# Design review: a minibinder against a bacterial PadR-family regulator

## The starting design and how it sat

The starting design was a 72-residue helical minibinder against a bacterial transcription regulator PadR N-terminal domain-containing protein.

Starting design: MGIREMFEDLVRRYPDNRAILEKNYALAKLSEESARIFEQSYRDLISAPFPEDEAGDIMQYYLIELRKAAAQ

Target: MVTGGAYDKLELELRRGVVVLAALSQLHTARYGYELRQSLTENGMPIEEGTLYPLLRRLETQGVLTSEWRTDGGPPRRYYVLSADGRELYERLTNAWHGLNDTMDLLLKGGERHEP

This is the structural model for those sequences.
């Protein structure tokens, strides 16, 4: 029997492959970090602050995201949005994901396993 | 409430952000304008229970504003 710790670790590894694409999918319009985290959680992709904020900063450094400060009557917030290059990257990654998904469907069917 | 008490309250609320709070507080002591900027940061930072990383972003915004005031 696989322990709960092993499942959690392996499930996290599986999710790592798509977390960037999930975050990018929510940044076609500008969002700040808390708002983005809420959107991801509501859509079934919960993510820790310790993972999300370093990811946003790295993606900005790489030119995939741009950011700006907004002070619209409340506390200043740093809003992130896909750059032009980021939109192109997002489309390419989305296509790659669909191809990977098709491949995984074939691999998992060929495994000869029956669902309970 | 003085800026020292505000700084101490912010450190209690956001202990992971002590280093940037110390920078902001040091700048806040330089002038009345800098103190007012720091006071505004306090009002913003207590307006909601921000996650530490979000609070850090707000503090970074105010560090930039405090540096501008110090350069005048």

Every structure and binding outcome here was computed, not measured.

Binder helix 4 supplied most of the interface. Its D53 lay against target Y53, close to the like-charged target E49. Binder E54 hydrogen-bonded to target Y53 and paired with target R77, while binder D57 formed a salt bridge with target R57 and touched target W69. Binder I58, Y61 and Y62 gathered around target loop residue P76, with Y61 also reaching target W69 and T71.

Outside that helix, binder D44 (helix 3) and F50 (the following loop) rested on target P75, and binder P51 met target Y34 and E49.

## Helix 4 and the loop leading into it

Step 1 made the binder substitution D57E, which looked like a setback for predicted binding. Aspartate had engaged target R57 and W69, but the variant could not be placed with confidence. The extra methylene may have spoiled the salt bridge's geometry.

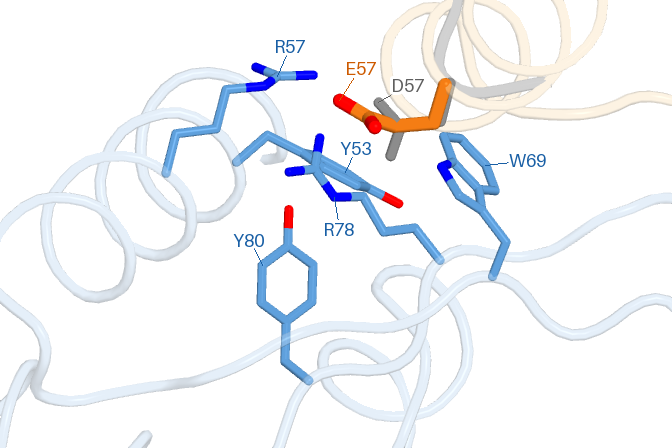
D57E laid onto the earlier pose, with the old side chain gray, the new one orange, and target residues including R57 and W69 blue. Here and below, any dashes link polar atoms that lie close in one sampled model; the text follows the consensus of the predictions, so the two can differ.

With D53Y in step 2, the binder was predicted to bind far better. Tyrosine lay against target helix residues E49, G50 and Y53 and made a backbone hydrogen bond to E49. It probably both relieved charge repulsion and covered the surface left open by the glycine. This became the working design.

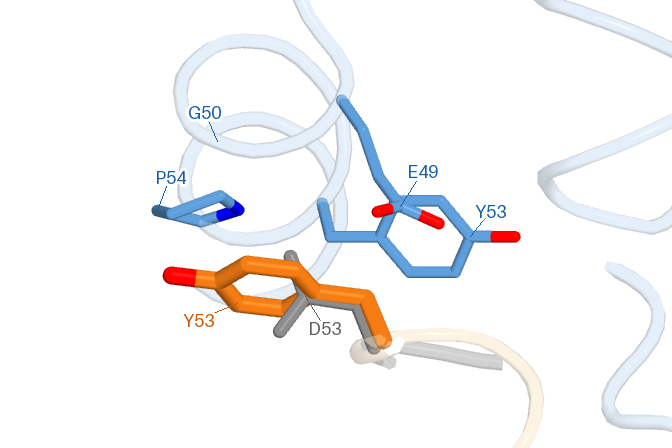
D53Y beside target E49, G50, Y53 and P54.

Given F50W in step 3, the variant was expected to fall short of the working design. The loop residue kept target P75 and also reached target R77, so the contacts did not explain the loss.

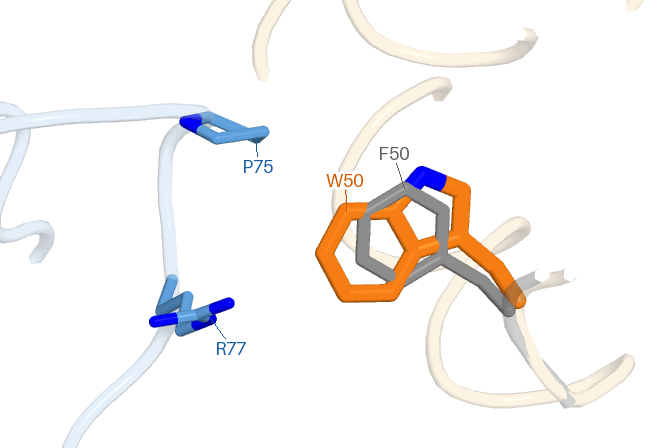
F50W with target P75 and R77.

Step 4 tried Y53K, and the modelled grip loosened sharply. The binder adopted a different pose, in which lysine found no lasting partner. A positive charge might have seemed suited to target E49, but a flexible chain apparently could not replace the ring.

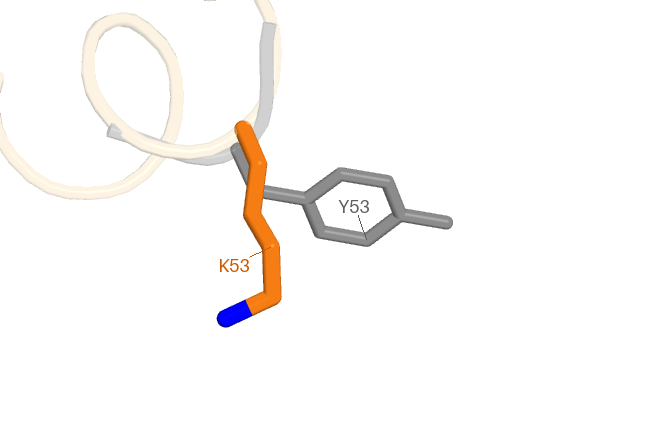
Y53K with the old binder laid onto the new pose and no target residue near enough to draw.

Step 5 combined D44K, F50L, Y53H and E54R, and the prediction looked much worse. No reliable pose emerged. The replaced residues had touched target P75, the E49–Y53 patch and R77. Arginine at binder position 54 may have repelled target R77, though no substitution was isolated.

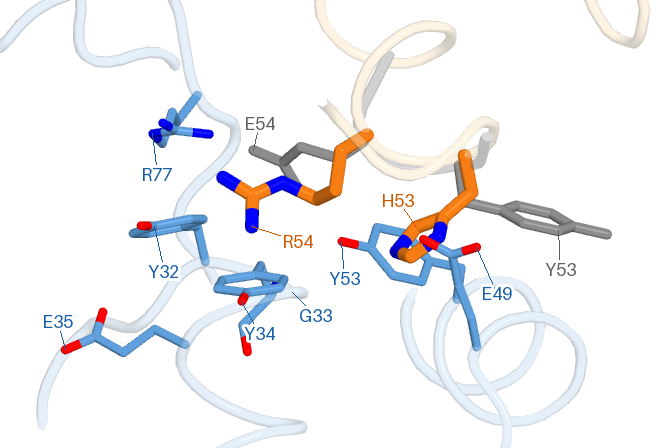
Y53H and E54R laid onto the earlier pose, near target Y34, E49, Y53 and R77.

With Y53V in step 6, binding was predicted to be far weaker. Valine still touched target Y53 but lost target E49 and G50, suggesting that a short, branched side chain could not span the patch.

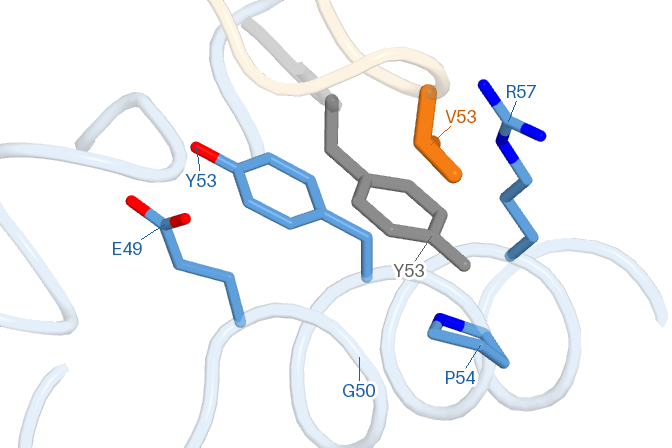
Y53V among target E49, G50, Y53, P54 and R57.

## The middle of helix 4, opposite target R57 and W69

Step 7 made D57E again, now alongside binder Y53, and the variant was expected to trail the working design. Glutamate touched target Y53 and W69 and hydrogen-bonded to target Y80, but gave up the salt bridge to target R57. The new contacts seemingly did not repay that loss.

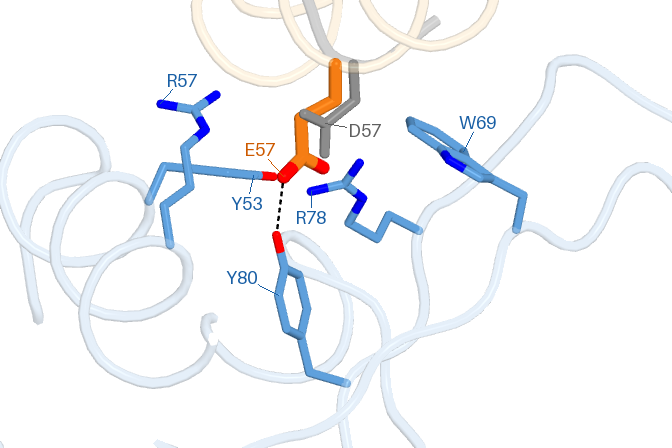
D57E with target Y53, R57, W69, R78 and Y80.

Step 8 introduced Q60E, and the modelled grip tightened. Glutamine had simply rested on target W69. Glutamate kept that contact and added salt bridges to target R57 and R78, while binder D57 gained contact with target Y53. A negative charge on a similarly sized side chain likely suited this basic patch. The working design took on E60.

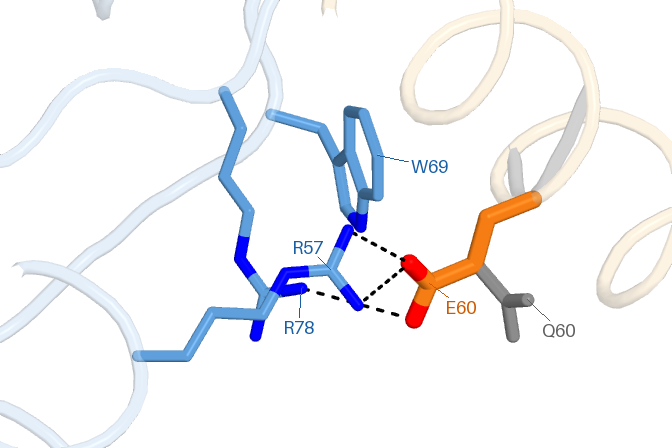
Q60E with target R57, W69 and R78.

## The start of helix 4, opposite target E49

Step 9, Y53N, looked like a loss in predicted binding. Asparagine hydrogen-bonded to target E49 and stayed against target Y53, but left target G50 and P54, which tyrosine covered in the working design. The polar contact may have compensated only partly for the missing ring.

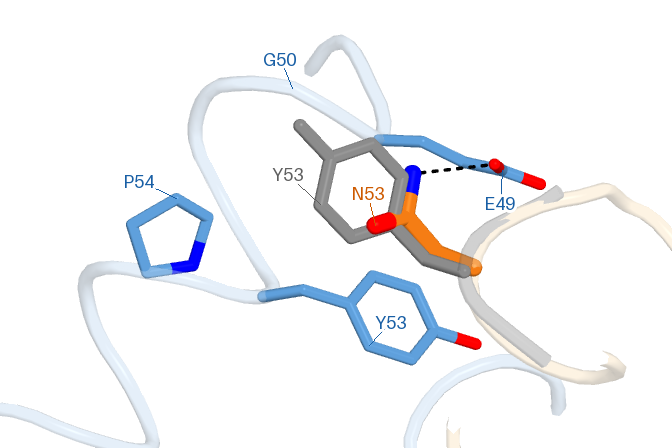
Y53N beside target E49, G50, Y53 and P54.

With E52K, Y53F, Y62I and I64L in step 10, the binder was predicted to bind far worse. Phenylalanine kept most of the tyrosine's contacts but not target P54, and binder position 62 lost target P76. Binder position 52 no longer grazed target E49, while position 64 still only brushed target W69. Either tyrosine replacement could have mattered, but the effects were not separable.

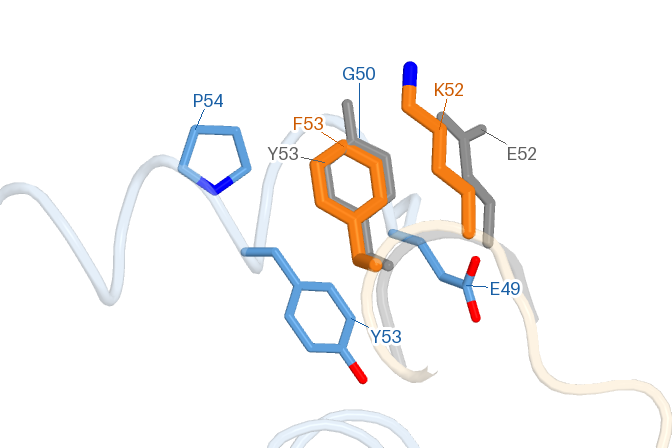
Y53F and E52K near target E49, G50, Y53 and P54.

Given E52Y in step 11, the variant was expected to roughly equal the working design, and it was not kept. Both side chains only skimmed target E49, suggesting a peripheral position. Small contact shifts elsewhere brought no clear net change.

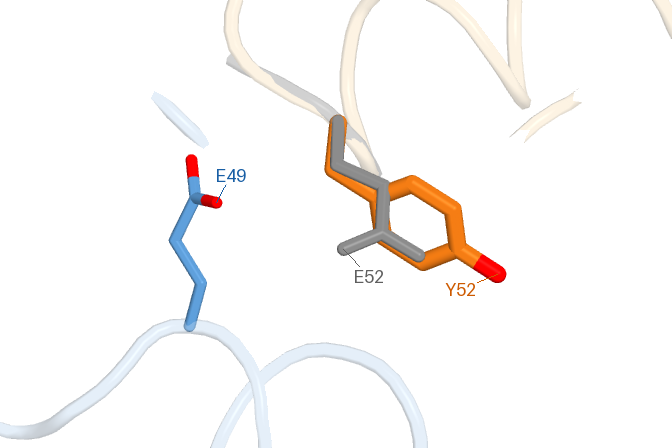
E52Y beside target E49.

## Along the binding face of helix 4

Step 12 made I58D, and the modelled grip weakened greatly, leaving no dependable pose. Isoleucine had sat against target P75 and P76. Those nonpolar rings probably offered a carboxylate nothing in return for shedding its water.

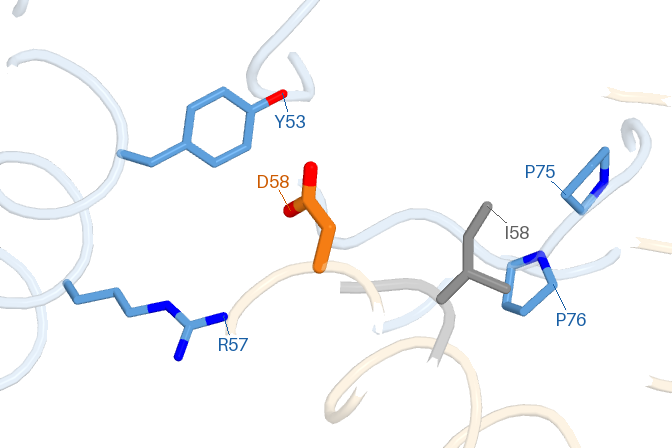
I58D laid onto the earlier pose, with target Y53, R57, P75 and P76.

Step 13 combined P51S, E54Q, D57E and E65Q, and the prediction looked like an improvement. In the binder loop, serine hydrogen-bonded to target E49, which proline had by then only grazed. Binder Q54 lost the hydrogen bond to target Y53 and the salt bridge to target R77. Binder E57 retained only target Y53, and position 65 stayed off the interface.

The serine bond was a plausible contributor, but it was never tested alone. All four substitutions entered the working design, including D57E, which had twice been unfavorable by itself.

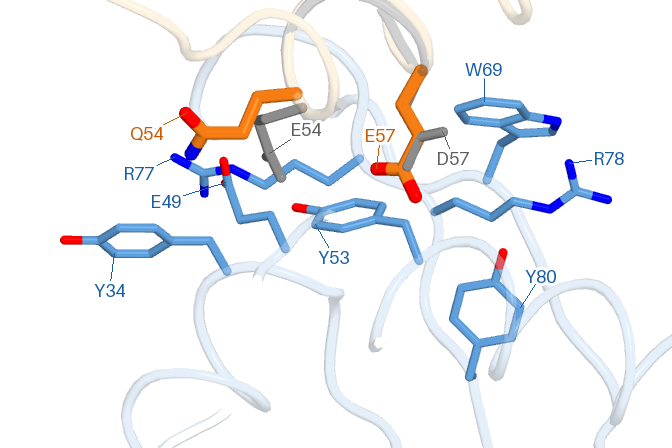
D57E and E54Q among target residues including Y34, Y53, W69 and R77.

With Y61F in step 14, the binder was predicted to bind about equally well. Either ring lay against target W69, T71 and P76, so the hydroxyl appeared dispensable. The working design kept Y61.

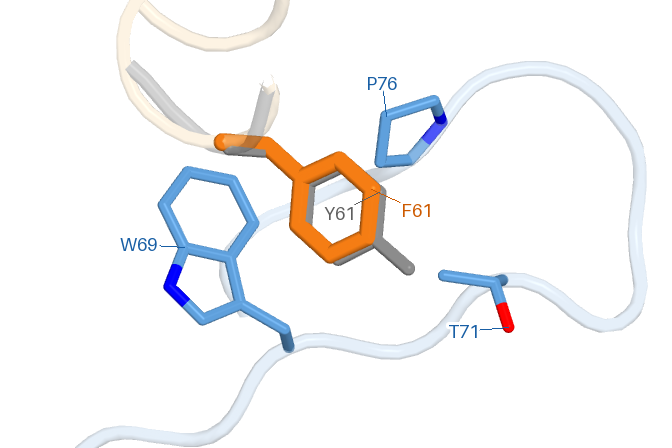
Y61F with target W69, T71 and P76.

## The binder's body and the first turns of helix 4

Given L27M, L30G, E52K and Q54M in step 15, the variant was expected to roughly match the working design. Binder positions 27 and 30, in helix 2, and position 52 had no lasting target contact before or after. Methionine settled on target Y34, replacing glutamine's glancing contacts without evident benefit. None was carried forward.

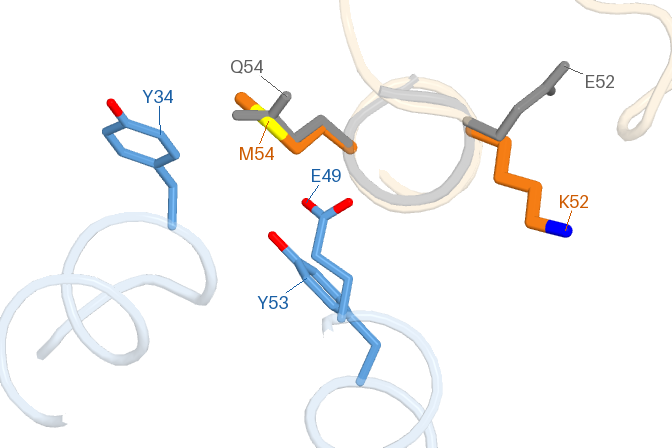
Q54M and E52K near target Y34, E49 and Y53.

Step 16 made D16E, L30Q, E52K and G56A, and the modelled grip neither tightened nor loosened appreciably. None of these binder residues, old or new, engaged the target steadily, which probably explained the indifference. The working design stood.

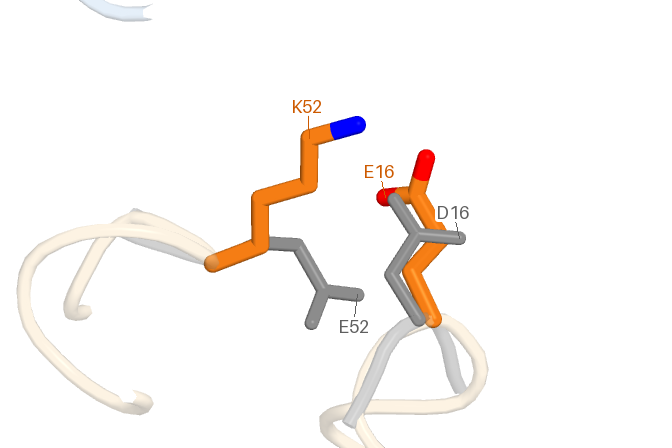
D16E and E52K, with no target residue within drawing range.

## Across the charged and aromatic contacts

Step 17 combined D44I, Q54M, E57K and E60W, which looked like a large setback for predicted binding. The variant had no trustworthy pose. It lacked the carboxylate that had bridged target R57 and R78, and lysine brought positive charge near that patch. This mismatch was a likely cause, though the change at binder position 44, beside target P75, could also have contributed.

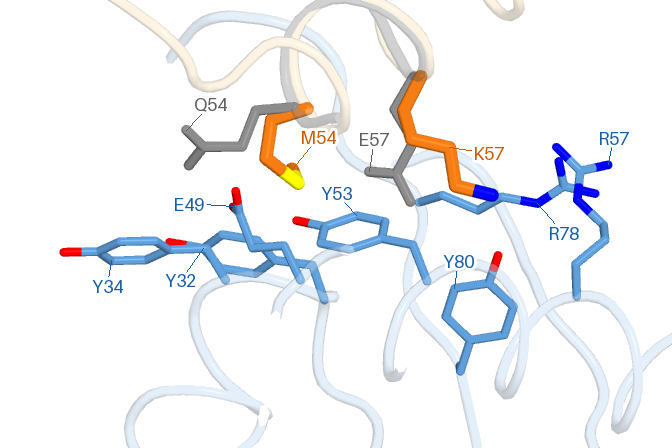
E57K and Q54M laid onto the earlier pose, near target Y34, Y53, R57 and R78.

With S51N, Y53L, E60K and Y61F in step 18, binding was predicted to be far worse, and the pose was again uncertain. Y61F had been neutral alone, which pointed toward the others. They replaced the serine bonded to target E49, removed the ring over target G50, and reversed the charge facing target R57 and R78.

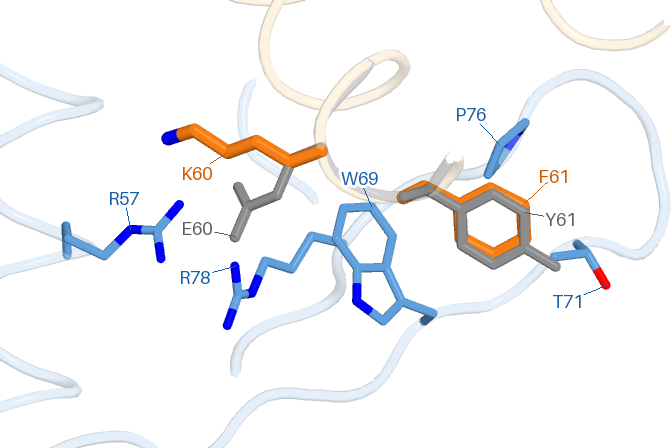
Y61F and E60K laid onto the earlier pose, with target R57, W69, T71, P76 and R78.

## The whole interface

The best design overall came from step 13 and carried P51S, D53Y, E54Q, D57E, Q60E and E65Q. It was predicted to bind far better than the start, with a confidently modelled interface.

Final design: MGIREMFEDLVRRYPDNRAILEKNYALAKLSEESARIFEQSYRDLISAPFSEYQAGEIMEYYLIQLRKAAAQ

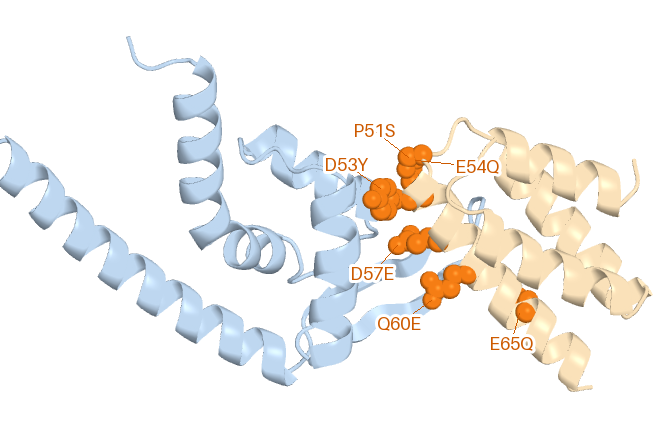
The final complex, with the target pale blue, the binder pale orange and side chains that differ from the start as orange spheres.

The predictions favored, above all, tyrosine at binder position 53, spread across target E49, G50 and Y53. They also favored glutamate at binder position 60, facing target R57 and R78. Against target P75, P76 and W69, the preferred binder surface was largely nonpolar: F50, I58, Y62, I64 and either tyrosine or phenylalanine at 61. Binder S51, Q54, E57 and Q65 were supported only as a set, while position 52 tolerated varied side chains.

The predictions disfavored aspartate, lysine, valine or asparagine at binder position 53, aspartate at 58, tryptophan at 50, and D57E on its own. Less directly, the combined substitutions argued against placing positive charge opposite the target's arginines.